# Shaping a Helical Minibinder Against ZipA

The target is the bacterial cell division protein ZipA: MTAQETKLLMVCGKIASGKSTLLTHLVRDHSAVLLSEDHWNATLFPGEMKTLEDYVKYSARVRQALGPHIVDLLQQGVSVALDFPANTVQNRKWLKSLFGAAGVAHELHYLSVPDEVCKERLWVRNEVGEHQFSVSKAQFDQFTKYFQPPTPDEGFNLILHDFQTV

The starting binder has 81 residues: MSEESRREAREFIRFLRDILEEFLKKNPGLSDRARRRLYSLLEAIRSAFDESDESVSEEALEEFLAHAAEQFVNRLLSFAR

Binder helix 1 lies against ZipA Phe133, Phe143 and Tyr146. The end of helix 2 and the following loop meet ZipA Thr51, Leu52 and Glu53, while helix 3 spans both patches and reaches ZipA Ile15, Arg63 and Leu122. All structures and binding outcomes here are computer predictions, not measurements.

Each design modifies the current lead, initially the starting binder. Residues belong to the binder unless marked as the target's.

## Helices 1 and 3 along the aromatic patch

The first design is F12W/E62I/F64Y. Phe12 and Glu62 rest on ZipA Tyr146, and Phe64 on ZipA Leu52 and Tyr55. Predicted affinity goes down. Ile62 and Tyr64 keep the same partners, but Trp12 moves to ZipA Gln142 and Phe143. The larger ring may fit poorly, although no single change can be blamed.

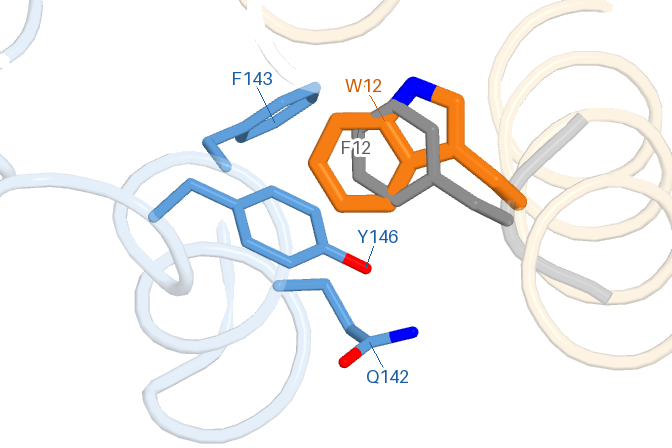
F12W beside ZipA Gln142, Phe143 and Tyr146, with the old side chain gray, the new one orange and target residues blue. Dashes in these pictures mark polar contacts in a single prediction; the description keeps to bonds found in a majority of the models.

I19V/E62I repeats the change beside ZipA Tyr146 and shortens Ile19, which touches ZipA Phe133, Gln139 and Phe143. The pair improves predicted binding and becomes the current lead. Val19 retains only ZipA Phe143, and Ile62 stays on ZipA Tyr146. A hydrocarbon may suit that ring better than a carboxylate does, but either change could be responsible.

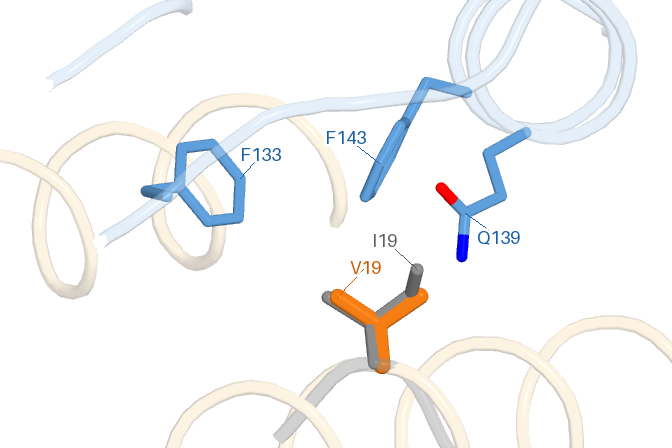
I19V with ZipA Phe133, Gln139 and Phe143.

E70Y/V73W/A80D alters helix 3. Glu70 forms a salt bridge with ZipA Lys19, Val73 sits against ZipA Ile15 and Phe143, and Ala80 meets ZipA Val124. Modelled affinity is far lower than the lead's. Tyr70 lies against ZipA Lys19, Trp73 contacts ZipA Ile15, Leu122 and Val135, and Asp80 pairs with ZipA Arg125. The binder shifts, and Ala48 loses its backbone hydrogen bond to ZipA Leu52, perhaps because tryptophan wedges the surfaces apart.

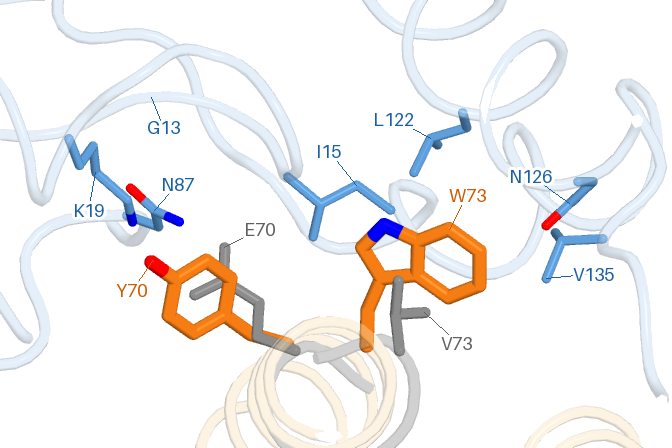
V73W and E70Y with ZipA Ile15, Lys19, Leu122 and Val135.

H67V/F79I replaces His67, which hydrogen-bonds to ZipA Asp38, and Phe79, which has no consistent target partner. Carrying both, the binder is predicted to bind more strongly and becomes the current lead. Val67 only grazes ZipA Tyr55 and Pro85, and Ile79 remains unengaged. Glu63 gains a hydrogen bond to ZipA Tyr55, so the smaller Val67 may let its neighbor settle.

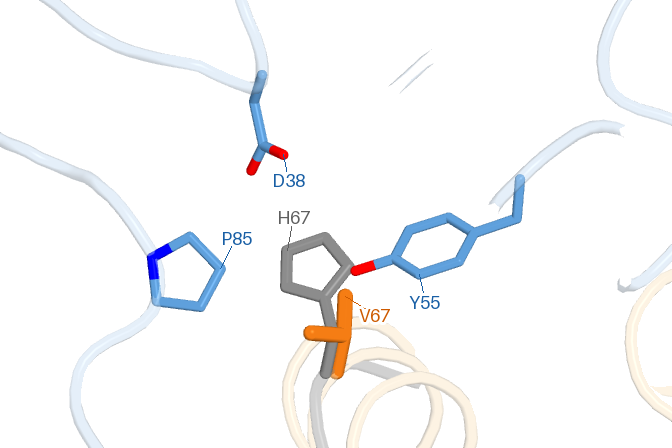
H67V with ZipA Asp38, Tyr55 and Pro85.

Next is L16Y/R81L. Leu16 touches ZipA Phe143, while Arg81 touches ZipA Val124 and hydrogen-bonds to the backbone of ZipA Arg121. Predicted affinity falls. Both replacements preserve the packing, but leucine's side chain cannot donate that bond. This loss, or tyrosine's bulk, may account for the decline.

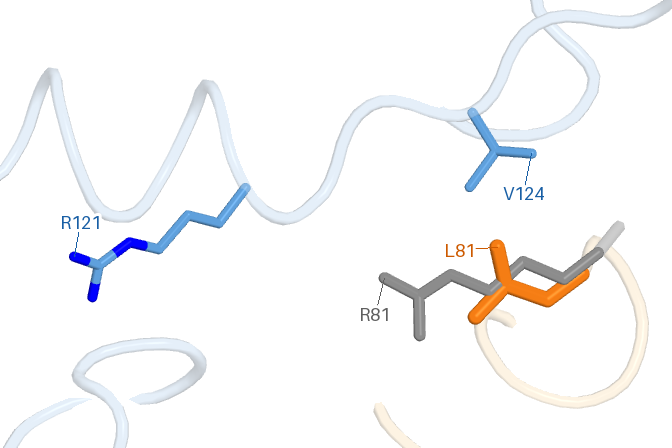
R81L with ZipA Arg121 and Val124.

F12K/A66L changes two neighbors of ZipA Tyr146: Phe12 presses against it and Ala66 just reaches it. The pair is a large setback for computed binding. Lys12 instead bonds to the backbone of ZipA Gln142. Leu66 contacts ZipA Tyr146 and Phe147, while Leu65 loses that tyrosine. Removing a ring and crowding the patch could both contribute.

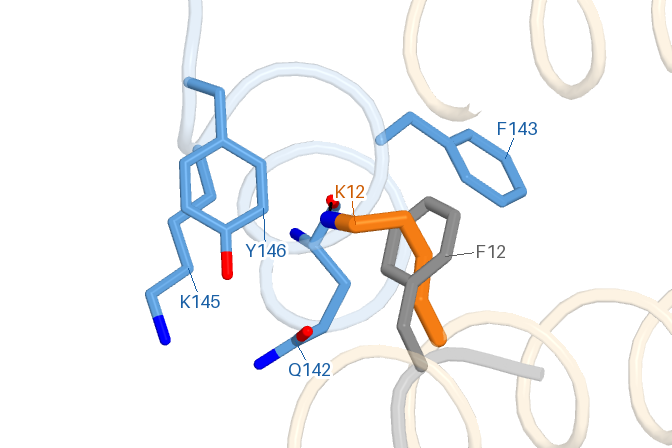
F12K with ZipA Gln142, Phe143, Lys145 and Tyr146.

## The loop and the helical faces

In D53T/F64W/A66S, the original Asp53 bonds through its backbone to ZipA Glu53, bringing two negative charges together. Phe64 lies on ZipA Leu52 and Tyr55, and Ala66 brushes ZipA Tyr146. Expected affinity is higher, making this the current lead. Thr53 keeps the backbone bond and adds another hydrogen bond to ZipA Glu53. Trp64 covers the same partners, and Ser66 lightly touches ZipA Asn87 and Tyr146. Reduced repulsion and a broader ring are both plausible causes.

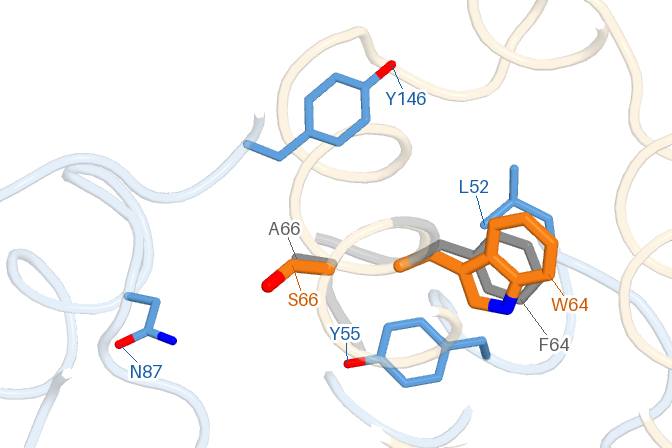
F64W and A66S with ZipA Leu52, Tyr55, Asn87 and Tyr146.

E51L/L65F/L77P follows. Glu51 skims ZipA Thr51 and Glu53, Leu65 meets ZipA Tyr146, and Leu77 nestles against ZipA Leu122 and Phe133. This design is predicted to be a far weaker binder. Leu51 grazes ZipA Thr51 and Phe65 keeps its partner, but Pro77 has no lasting contact, and Leu76 also loses ZipA Phe133. Proline lacks the amide hydrogen a helix needs and probably distorts this end of helix 3.

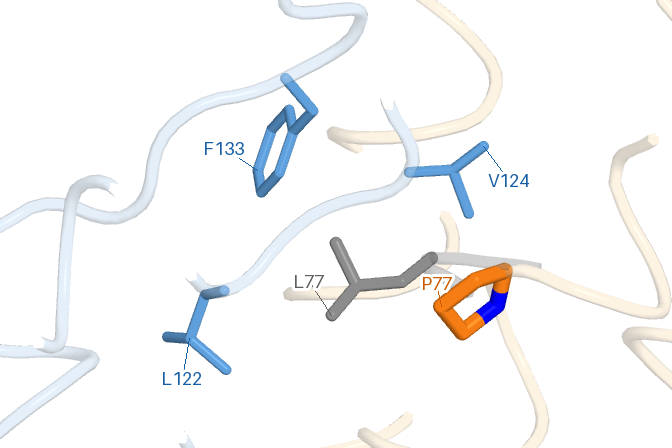
L77P with ZipA Leu122, Val124 and Phe133.

V56A/F72M/V73I exchanges nonpolar residues. Val56 contacts ZipA Leu52 and Glu53, Phe72 brushes ZipA Phe143, and Val73 meets ZipA Ile15 and Phe143. Predicted affinity drops. Ala56 keeps only ZipA Leu52, Met72 disengages, and Ile73 adds ZipA Phe133. Thr53 also stops packing against ZipA Glu53, suggesting that a looser loop may outweigh the added contact.

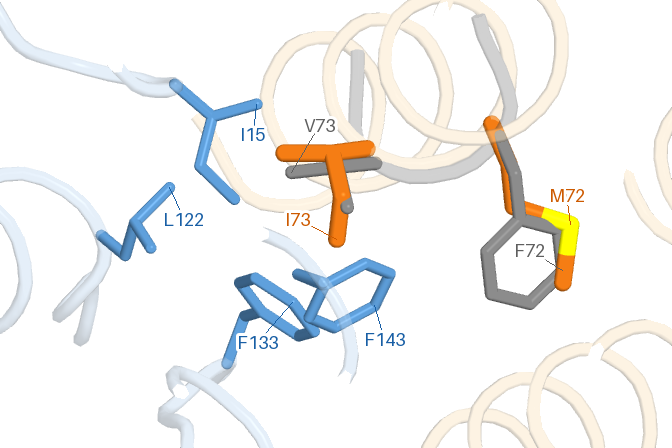
V73I and F72M with ZipA Ile15, Leu122, Phe133 and Phe143.

L16V/V19T/V67Y alters Leu16 and Val19, both on ZipA Phe143, and Val67, at the edge of ZipA Tyr55 and Pro85. The combination sets back modelled binding. Val16 no longer reaches the target consistently, Thr19 stays on ZipA Phe143, and Tyr67 leans on ZipA Tyr55. Shorter or more polar side chains probably cover the target's phenylalanine less well, and Glu63 loses its bond to ZipA Tyr55.

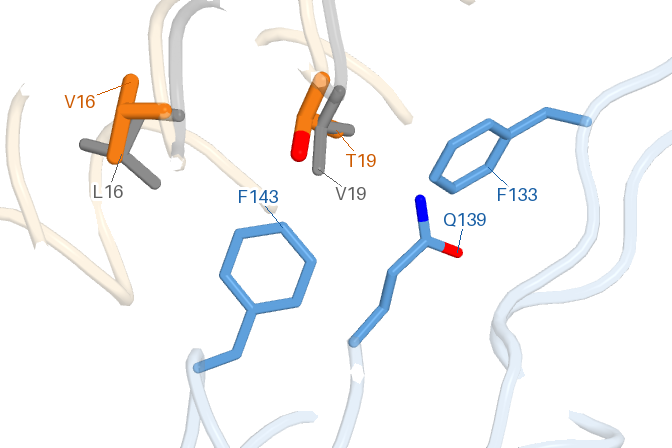
V19T and L16V with ZipA Phe133, Gln139 and Phe143.

## Helix 2 and the start of helix 3

A48M/E63Y replaces Ala48, which touches ZipA Thr51 and bonds to the ZipA Leu52 backbone. It also replaces Glu63, which forms a salt bridge with ZipA Arg63 and hydrogen bonds with ZipA Tyr55 and Asn91, close to the like-charged ZipA Glu37. Computed affinity is lower than the lead's. Met48 keeps the backbone bond and spreads over ZipA Met49 through Leu52 and Tyr55, while Tyr63 hydrogen-bonds to ZipA Glu37 and Arg63. The extra packing may not repay the lost salt bridge.

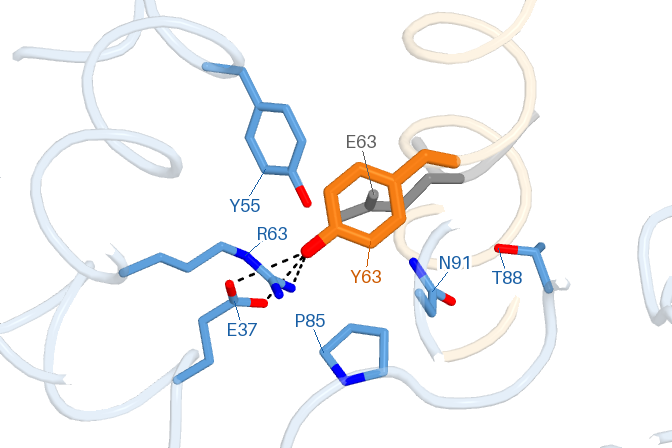
E63Y with ZipA Glu37, Tyr55, Arg63, Pro85 and Asn91.

E51N/L61F changes two marginal contacts, Glu51 near ZipA Thr51 and Glu53, and Leu61 near ZipA Leu52. The binder is expected to be much weaker. Asn51 remains marginal, Phe61 rests on ZipA Leu52, and Phe12 leaves ZipA Tyr146. These contacts do not explain so large a decline.

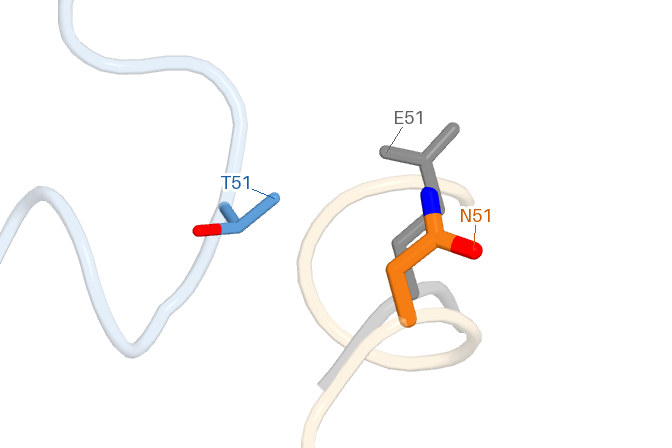
E51N beside ZipA Thr51.

## The rim of the aromatic patch

F15Q/E51L/R81Q removes Phe15 from ZipA Gln139, Gln142 and Phe143, Glu51 from beside ZipA Thr51, and Arg81 from ZipA Arg121 and Val124. Predicted affinity stays about the same, so the lead stands. Gln15 keeps ZipA Gln142 and Phe143, Leu51 settles on ZipA Thr51, and Gln81 only brushes ZipA Val124. Phe12 gains contact with ZipA Gln142 and Phe143, possibly compensating.

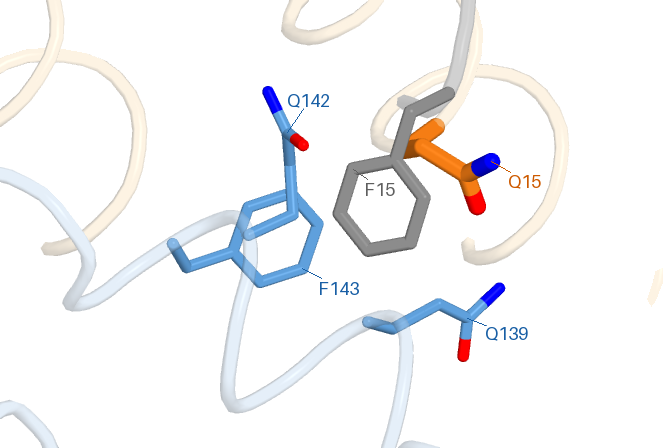
F15Q with ZipA Gln139, Gln142 and Phe143.

F15S/E70L removes the same ring along with Glu70, the partner of ZipA Ile15 and Lys19. The pair is roughly neutral for predicted binding and is not kept. Ser15 touches only ZipA Phe143, and Leu70 scarcely reaches the glutamate's partners. Phe12 again extends its contacts, and Glu8 forms a salt bridge with ZipA Lys145, which may offset the losses.

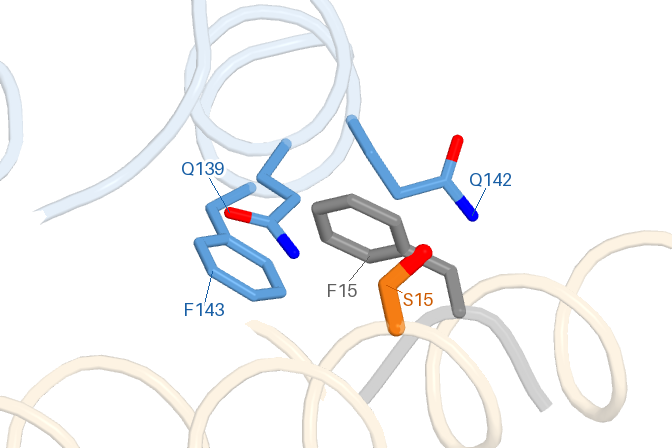
F15S with ZipA Gln139, Gln142 and Phe143.

L61F/L65M changes Leu61, near ZipA Leu52, and Leu65, on ZipA Tyr146. Modelled affinity is similar, leaving the lead unchanged. Both new side chains contact ZipA Tyr146, perhaps standing in for Phe12, which loses it. Tolerance of Phe61 here casts suspicion on Asn51, a poor helix former, in E51N/L61F, although Phe61 sits differently in the two models.

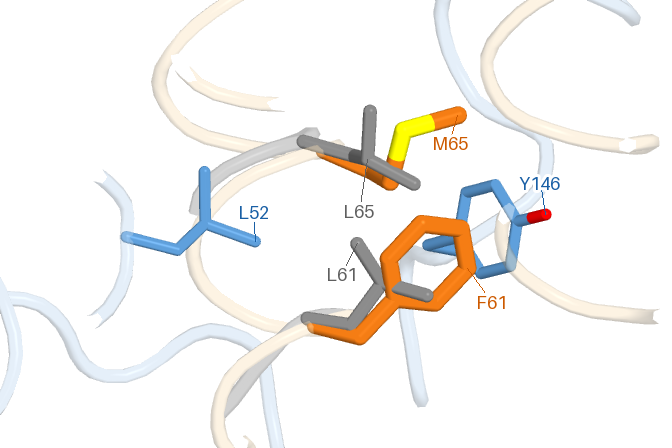
L61F and L65M with ZipA Leu52 and Tyr146.

## The interface as a whole

The best design carries I19V/D53T/E62I/F64W/A66S/H67V/F79I. Its interface is confidently modelled, and its predicted binding is far better than the starting binder's.

Its sequence is: MSEESRREAREFIRFLRDVLEEFLKKNPGLSDRARRRLYSLLEAIRSAFDESTESVSEEALIEWLSVAAEQFVNRLLSIAR

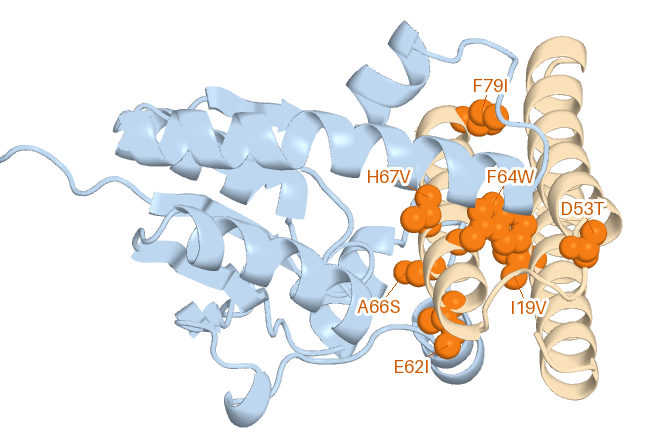
The final complex, with ZipA pale blue, the binder pale orange and side chains that differ from the start as orange spheres.

Because every design combines changes, the preferences of individual positions are inferences. The predictions favor nonpolar cover for the target's aromatic rings: Phe12, Ile62 and Leu65 on ZipA Tyr146; Leu16, Val19 and a compact Val73 on ZipA Phe143; and Leu76 and Leu77 on ZipA Phe133.

Around ZipA Leu52 and Tyr55, they favor a broad ring at binder position 64, valine at 56 and an intact backbone bond from Ala48. Nearby, they favor an uncharged hydrogen-bonding Thr53 facing ZipA Glu53, an acidic Glu63 facing ZipA Arg63, and a small residue at binder position 67. Phe15 and Glu70 appear replaceable.

The predictions argue against designs with proline in helix 3, lysine at binder position 12, asparagine at 51, or much more bulk at 66 or 73, even where that bulk adds contacts.